Nanobody mutations against a DPANN TrmB-domain protein

A tryptophan on a β-strand, flanked by a glutamate and an arginine, marked the site studied on the target, a transcription regulator TrmB N-terminal domain-containing protein from the DPANN group. All complexes were modeled, and all binding outcomes were predicted from those models rather than measured.

Target sequence: MDVQALRNLGLTEGEIKVYIALIRLGETTTGPLVDESGVSVSKVYVILDRLADKGLVSHIVRQKTKHFKAADPQRLIVYNKEKQEALKEQEKELQKLIPMLSLQEHTAMTEETAQVYDGLRGIQTARERTLKIMDKGDEMWIIGIAKTPYEGPMTPYFQDYHKRRYEKGIFCRYLYNNYANKHAVLSATYPLSEVRFMPPGLITHSWMEIYADTVTIGINKGKSFSVVIQNQEVANSFKIYSKLLWDMAAGFSARRKLKK

Starting nanobody (VHH) sequence: QVQLVESGGGLVQAGGSLRLSCAASGSDIRFYTMGWYRQAPGKQRELVATIFPSDFTYYADSVKGRFTISRDNAKNTVYLQMNSLKPEDTAVYYCRHRKSGSWGSYIYWGQGTQVTVSS

Co-folded model of the target and the binder:
């Protein structure tokens, strides 16, 4: 019997053992249930209470003794739907909280800062700042793009990110490492996007994102991390550097590929 | 404080040309997206043209091929060259400066300049 669905529902191993034992035994007392489930006497009552709170187990008193029974298995579906509704309510509460947290964040961020974000999740967090800060009519640069992470576990994230970006009306200038042609072709198909390539021999293991008052420097070779620098003068300097590199870069043209 | 002053509007016959100017002060336009918008009576303000720090330009379909946005960084000024004008181009034209940062977004508008195209 595959019990992974019960685990995904959020049941502990003990809860699963007791529940399955009740399904097999039918209505019973704790003695046979301990034997069938393999869960200790000291734990079985607590587990039954938790299952009862979830509506998966019921009891009756027969001649002053509690008997336990698994609820109709359809109750598993009901319980899952109850969890879905609870999550929807949690989301509504988070949506109320986010403006208040954003106000506090705005106050704290009156000072210019530099922050390090660790790991692949850190890279995602740093990238998400672009959508938080920019809006329709803004432009960003992504410079020094390599095959990884675009051809790895983060591929679905970056595809979804760029969809959200161009739907928000944000322009992106991509400057790829010369060998990263496959991803460059895909990026050139996105709305509000333009792609060029670094000159041959200019190979970088880090990338830069330049937008608004921010420069992000990322690396995904060995340890993955991003450094986010919030400073308008730094951002302006890097925009100048970005323009120079862009003007030197080989133009990417889908027309050359279509003319064949 | 960023200030934007438009000029160059007026009355022109259909098929004619005008050149709008937007002089900016309090911000170096080289580093920011600049744009022209227009608003006809009873309609919402709509994008006409955008010029990015990269010098890439974008145009609304209704003006593509007829209008050209440009800038002069030394004069801190954005231009809109309007050729082959049509009566439907009649509107108040606004210059827009967008400055985004970690603290949010600032959008600055000029007071606008009237363009009237007679048939």
């Amino acid at each position: 019997m595959d019990v992974q669905a019960l685990r995904n529902l959020g049941l502990t191993e003990g809860e699963i053992k007791v529940y399955i034992a009740l399904i097999r035994l039918g209505e019973t007392t704790t003695g046979p249930l301990v034997d069938e489930s393999g869960v200790s006497v000291s734990k079985v009552y607590v587990i039954l209470d938790r299952l009862a709170d979830k509506g998966l187990v019921s009891h009756i008193v027969r001649q002053k003794t509690k008997h336990f029974k698994a609820a109709d298995p359809q109750r598993l579906i009901v319980y899952n739907k109850e969890k879905q509704e609870a999550l929807k309510e949690q989301e509504k509460e988070l949506q109320k909280l986010i403006p208040m947290l954003s106000l506090q964040e705005h106050t704290a961020m009156t000072e210019e800062t530099a922050q390090v974000y660790d790991g692949l999740r850190g890279i995602q967090t740093a990238r998400e700042r672009t959508l938080k800060i920019m809006d329709k009519g803004d432009e960003m640069w992504i410079i020094g793009i390599a095959k990884t992470p675009y051809e790895g576990p983060m591929t679905p994230y970056f595809q979804d990110y760029h969809k959200r970006r161009y739907e928000k009306g944000i322009f992106c200038r991509y400057l790829y490492n010369n060998y990263a042609n496959k991803h460059a072709v895909l990026s050139a198909t996105y709305p509000l996007s333009e792609v060029r390539f670094m000159p041959p021999g200019l190979i970088t293991h880090s990338w830069m994102e330049i937008y608004a008052d921010t420069v992000t420097i990322g690396i995904n070779k060995g340890k993955s991390f991003s450094v986010v620098i919030q400073n308008q003068e730094v951002a302006n300097s890097f925009k100048i550097y970005s323009k120079l590199l862009w003007d030197m870069a080989a133009g990417f043209s889908a027309r050359r590929k279509l003319k064949k | 404080q960023v200030q934007l002053v438009e000029s160059g509007g007026g009355l022109v016959q259909a098929g004619g040309s005008l050149r709008l100017s937007c002089a900016a002060s309090g911000s170096d336009i080289r580093f920011y997206t600049m744009g022209w918008y227009r608003q006809a009576p009873g309609k919402q303000r709509e994008l006409v043209a955008t010029i990015f720090p990269s010098d890439f330009t974008y145009y609304a379909d209704s003006v593509k091929g007829r209008f050209t946005i440009s800038r002069d960084n030394a004069k801190n000024t954005v231009y809109l060259q309007m050729n082959s004008l049509k009566p439907e181009d009649t509107a108040v034209y606004y210059c827009r400066h967008r400055k985004s940062g970690s603290w949010g977004s600032y959008i600055y508008w000029g007071q606008g300049t009237q363009v009237t195209v007679s048939s």

Residues were numbered sequentially along each chain, without an antibody numbering scheme. The starting nanobody could not be placed on the target with confidence. Each round was compared with the working design, the best obtained up to then.

Round 1. Binding was evaluated for the CDR3 mutation Arg98 to Lys, which greatly helped predicted binding. The nanobody now adopted a defined pose, with Lys98 forming salt bridges to Asp135 and Asp138 in a target loop. Both side chains are positive, so lysine's more compact charged group may have fitted this acidic loop better, although the start offered no reliable contacts for comparison. This variant became the working design.

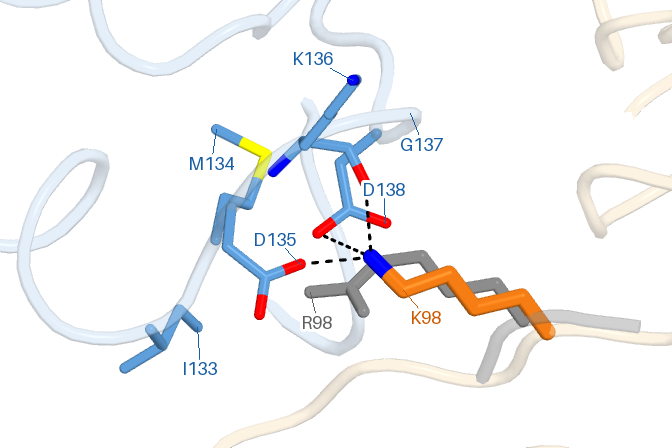
Arg98 to Lys near target Asp135 and Asp138, with the old side chain gray, the new one orange and target residues blue. Here and below, any dashes link polar atoms that lie close in one sampled model; only those that persist from model to model count as bonds in the text.

Round 2. There was reason to expect that Phe31 to Asp in CDR1, together with Trp103 to Ile in CDR3, made binding much weaker. Phe31 had rested against target Asn236, Lys239 and Ile240, while Trp103 only grazed target His106, Thr110 and Asp213. No reliable pose remained. Replacing a packed ring with a small charged group was a plausible cause, but the mutations were not separated. Both were discarded.

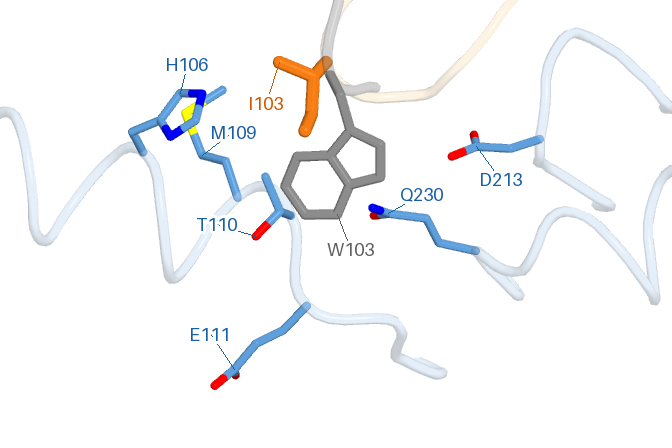
Trp103 to Ile near target His106, Thr110 and Asp213.

Round 3. Incorporating Phe31 to Ile and, in CDR2, Ser54 to Asp was predicted to reduce affinity sharply. Ser54 had hydrogen-bonded to target Glu139 through both backbone and side chain, hydrogen-bonded to Arg173, and packed against Trp141 and Arg173. The variant had no dependable placement. Aspartate might have repelled Glu139, or isoleucine might have failed to replace the flat ring at 31. Neither was kept.

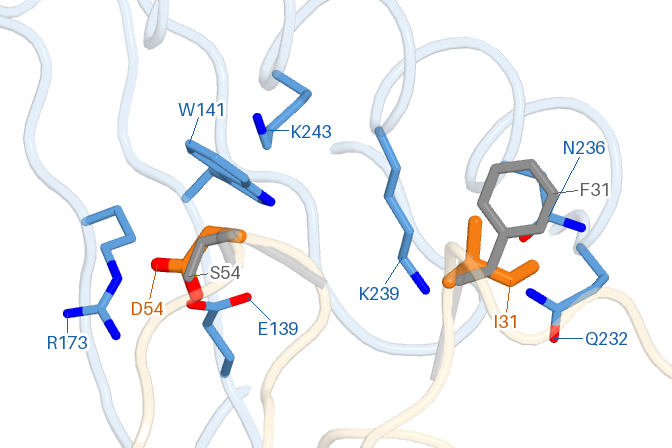
Ser54 to Asp and Phe31 to Ile, overlaid on the earlier pose, with target Glu139, Trp141, Arg173, Asn236 and Lys239.

Round 4. The variant combining Ser54 to His with Gly101 to Asn in CDR3 was classed as strongly affinity-lowering in the predictions. Gly101 had lightly touched target Ile133, Ala212 and Asp213, and the new complex could not be modeled confidently. Histidine may have been too bulky for the serine's polar niche, though a contribution from asparagine could not be excluded. The pair was dropped.

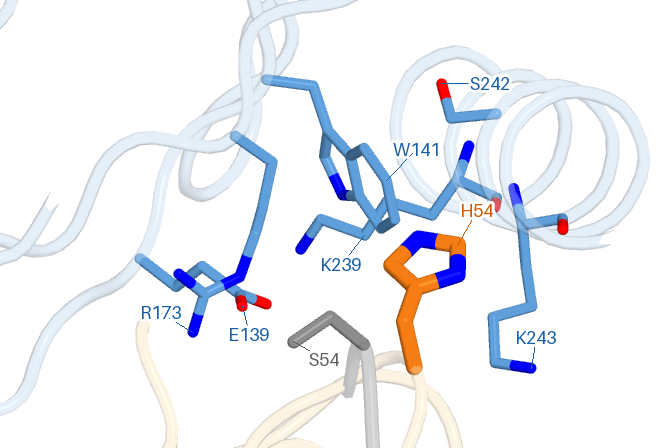
Ser54 to His, overlaid on the earlier pose, with target Glu139, Trp141 and Arg173.

Round 5. Trp103 to Pro was evaluated and hurt predicted binding. Proline replaced the tryptophan's marginal contacts with a backbone hydrogen bond to target His106. Binder Phe31 gained a backbone hydrogen bond to target Lys239, and binder Tyr32 packed against target Gln232. However, the neighboring Ser102 lost its side-chain hydrogen bonds to target Arg129, Asp213 and Gln230. Proline's constrained backbone probably shifted CDR3, costing more than was gained. Trp103 stayed.

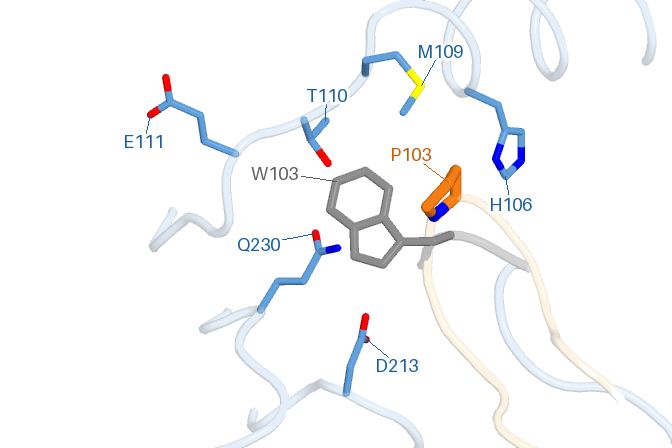
Trp103 to Pro near target His106, Thr110, Asp213 and Gln230.

Round 6. Ser100 to Val in CDR3 was expected to make binding far weaker. The serine had hydrogen-bonded to target Asp138, also a partner of binder Lys98, and the pose became uncertain without it. Valine has no hydroxyl and would put a branched nonpolar group beside the carboxylate, which likely explained the loss. Ser100 was retained.

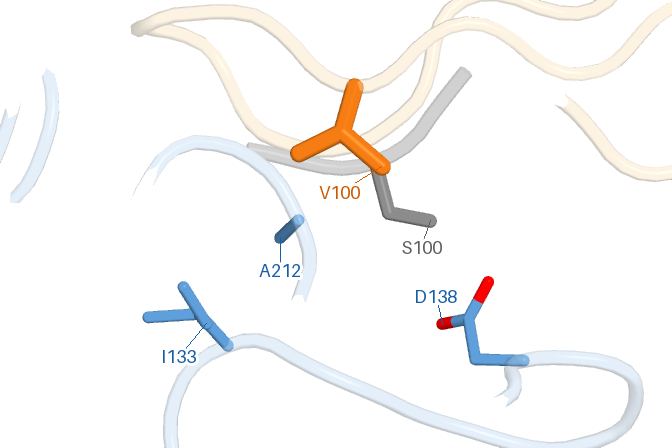
Ser100 to Val, overlaid on the earlier pose, with target Ile133, Asp138 and Ala212.

Round 7. Incorporating Ser102 to Ala reduced predicted affinity. Alanine kept the backbone hydrogen bond to target Asp213 and the packing against Gln230, but lost the side-chain hydrogen bonds to Arg129, Asp213 and Gln230. A new backbone bond from binder Phe31 to target Lys239 evidently did not compensate. Because alanine is serine without its hydroxyl, the result pointed directly to that group, which can both donate and accept hydrogen bonds. The mutation was rejected.

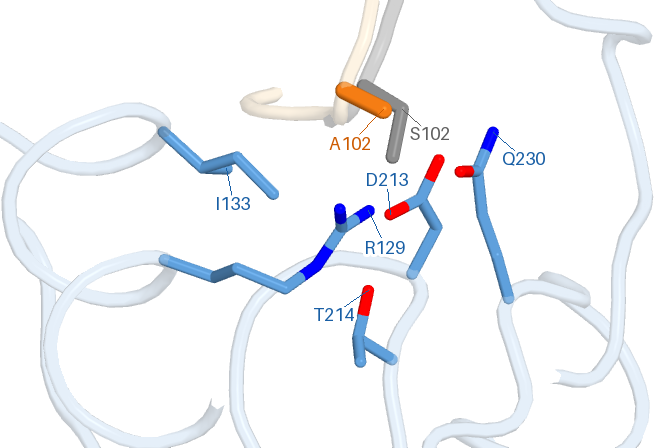
Ser102 to Ala among target Arg129, Asp213 and Gln230.

Round 8. The variant Phe31 to Tyr was predicted to be strongly affinity-lowering. Adding just a hydroxyl to the ring that had packed against target Asn236, Lys239 and Ile240 left no credible pose. This helical surface may have lacked room or a bonding partner for the hydroxyl. Together with the aspartate and isoleucine variants, the result suggested a narrow preference for phenylalanine, which was kept.

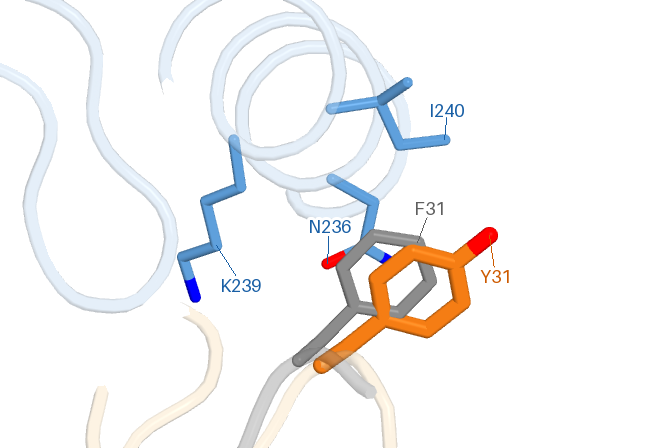
Phe31 to Tyr beside target Asn236, Lys239 and Ile240.

Round 9. Binding was evaluated for Gly101 to Tyr, which severely hurt the modeled interaction. Glycine had only brushed target Ile133, Ala212 and Asp213, yet the tyrosine variant could not be positioned reliably. A large ring between the hydrogen-bonding Ser100 and Ser102 may have crowded the loop. The working design was unchanged.

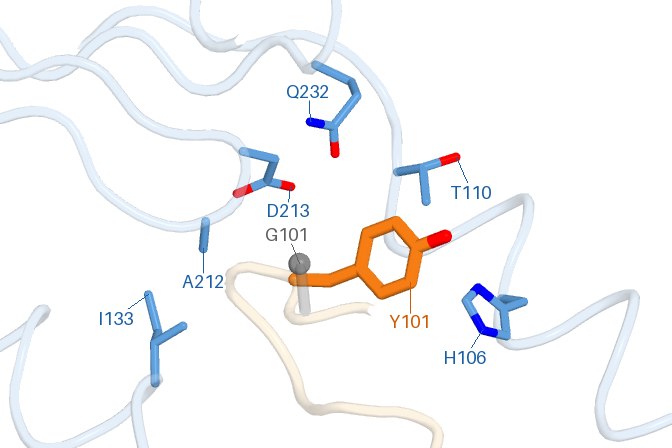
Gly101 to Tyr near target Ile133, Ala212, Asp213 and Gln232.

Round 10. There was reason to expect that Asp55 to Tyr in CDR2 made binding much weaker. The aspartate had packed against target Lys243 and formed a salt bridge with it. No well-defined complex emerged with tyrosine, probably because a bulky neutral ring could not replace that charge pairing. Asp55 was retained.

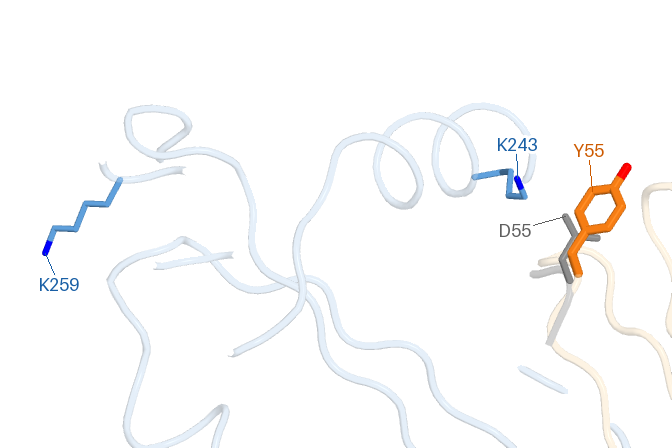
Asp55 to Tyr with target Lys243 and Lys259.

Round 11. Incorporating Trp103 to Arg was predicted to boost affinity. Like tryptophan, arginine touched target His106 and Thr110 only lightly, and the faint contact with Asp213 disappeared. These contacts did not explain the gain, although a flexible, charged side chain may have suited the interface edge. Arg103 joined Lys98 in the working design.

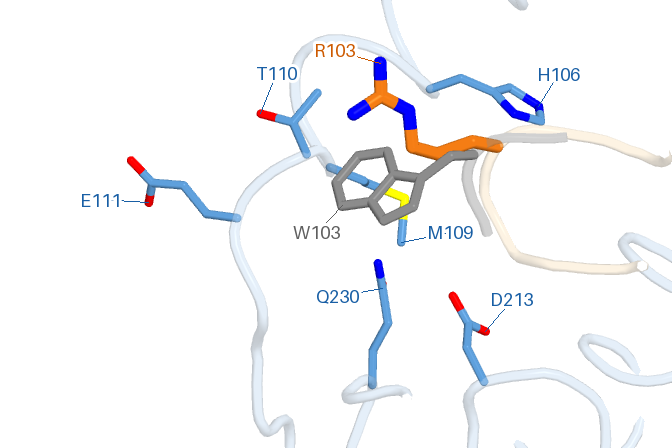
Trp103 to Arg near target His106, Thr110 and Asp213.

Round 12. The variant carrying Ser54 to Glu and Arg103 to Asn was predicted to be markedly affinity-lowering. It had no trustworthy pose. Arg103 had made little contact, whereas Ser54 had bridged target Glu139 and Arg173, so a longer, acidic side chain at 54 seemed the likelier cause. Every replacement of Ser54 had come with a second mutation, however, so this remained an inference. Neither mutation was adopted.

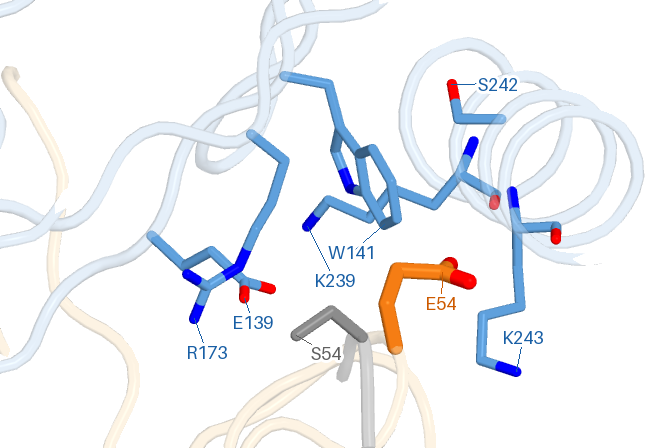
Ser54 to Glu, overlaid on the earlier pose, with target Glu139, Trp141 and Arg173.

Round 13. Phe52 to Leu in CDR2 was evaluated with Gly101 to Thr, and the pair greatly helped predicted binding. Leucine kept the packing against target Glu139 and Phe171 but lost that against Gly137. Threonine preserved glycine's light contacts and also brushed target Gln232. New packing appeared between binder Pro53 and target Glu139, binder Tyr58 and target Phe171, and binder Lys98 and target Asp138. The smaller leucine may have let CDR2 settle closer, while threonine may have steadied CDR3 without tyrosine's bulk. Neither could be credited alone, and both entered the working design.

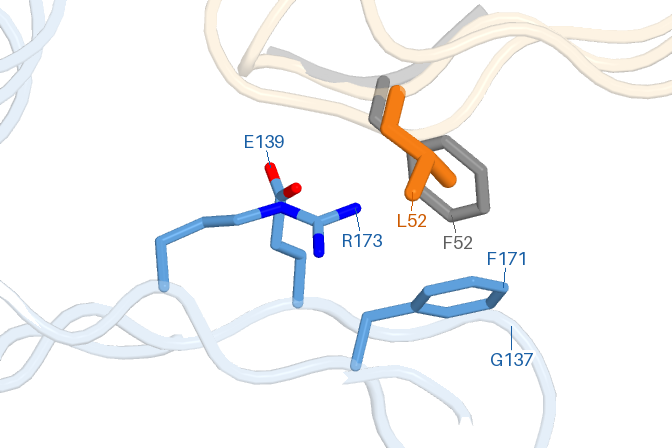
Phe52 to Leu near target Gly137, Glu139, Phe171 and Arg173.

Round 14. Phe56 to Gly in CDR2 was expected to make binding neither appreciably stronger nor weaker. The ring had packed against target Phe171 and Arg173, whereas glycine made no lasting contact. Binder Tyr58 gained a hydrogen bond to target Arg173, and binder Thr33 packed against target Gly137, possibly offsetting the loss. Phe56 was kept.

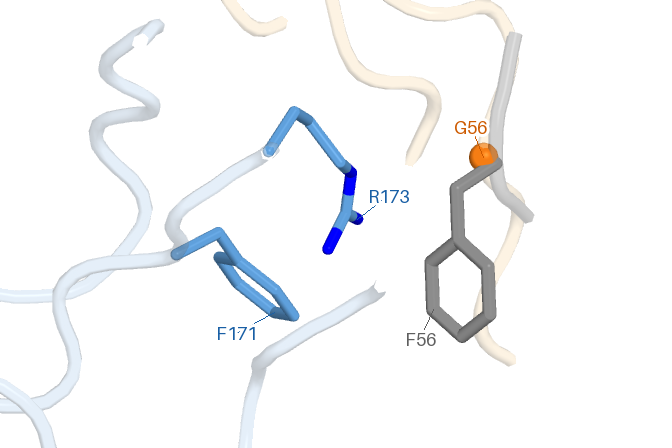
Phe56 to Gly beside target Phe171 and Arg173.

The best design overall came from round 13 and carried Phe52 to Leu, Arg98 to Lys, Gly101 to Thr and Trp103 to Arg. It had a confidently modeled interface and was predicted to bind far better than the start.

Final sequence: QVQLVESGGGLVQAGGSLRLSCAASGSDIRFYTMGWYRQAPGKQRELVATILPSDFTYYADSVKGRFTISRDNAKNTVYLQMNSLKPEDTAVYYCRHKKSTSRGSYIYWGQGTQVTVSS

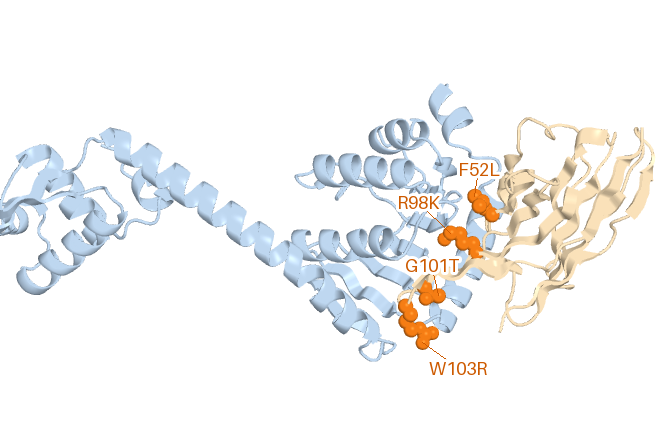
The final complex, with the target pale blue, the binder pale orange and side chains differing from the start shown as orange spheres.

Against this target, the predictions favored matched charges and small hydroxyl side chains. In CDR3, these were lysine at 98 for target Asp135 and Asp138, serine at 100 for Asp138, and serine at 102 for Arg129 and Asp213. In CDR2, they were aspartate at 55 for target Lys243 and, less directly established, serine at 54 for Glu139 and Arg173. Packing was best served by phenylalanine at binder position 31 against the target helix bearing Ile240, and by leucine at 52 against target Phe171, in combination with threonine at 101. Arginine was preferred at the peripheral position 103, and the ring at 56 appeared dispensable. The predictions argued against arginine at 98, tyrosine at 31, 55 or 101, proline at 103, nonpolar replacements at 100 or 102, and probably larger or acidic side chains at 54.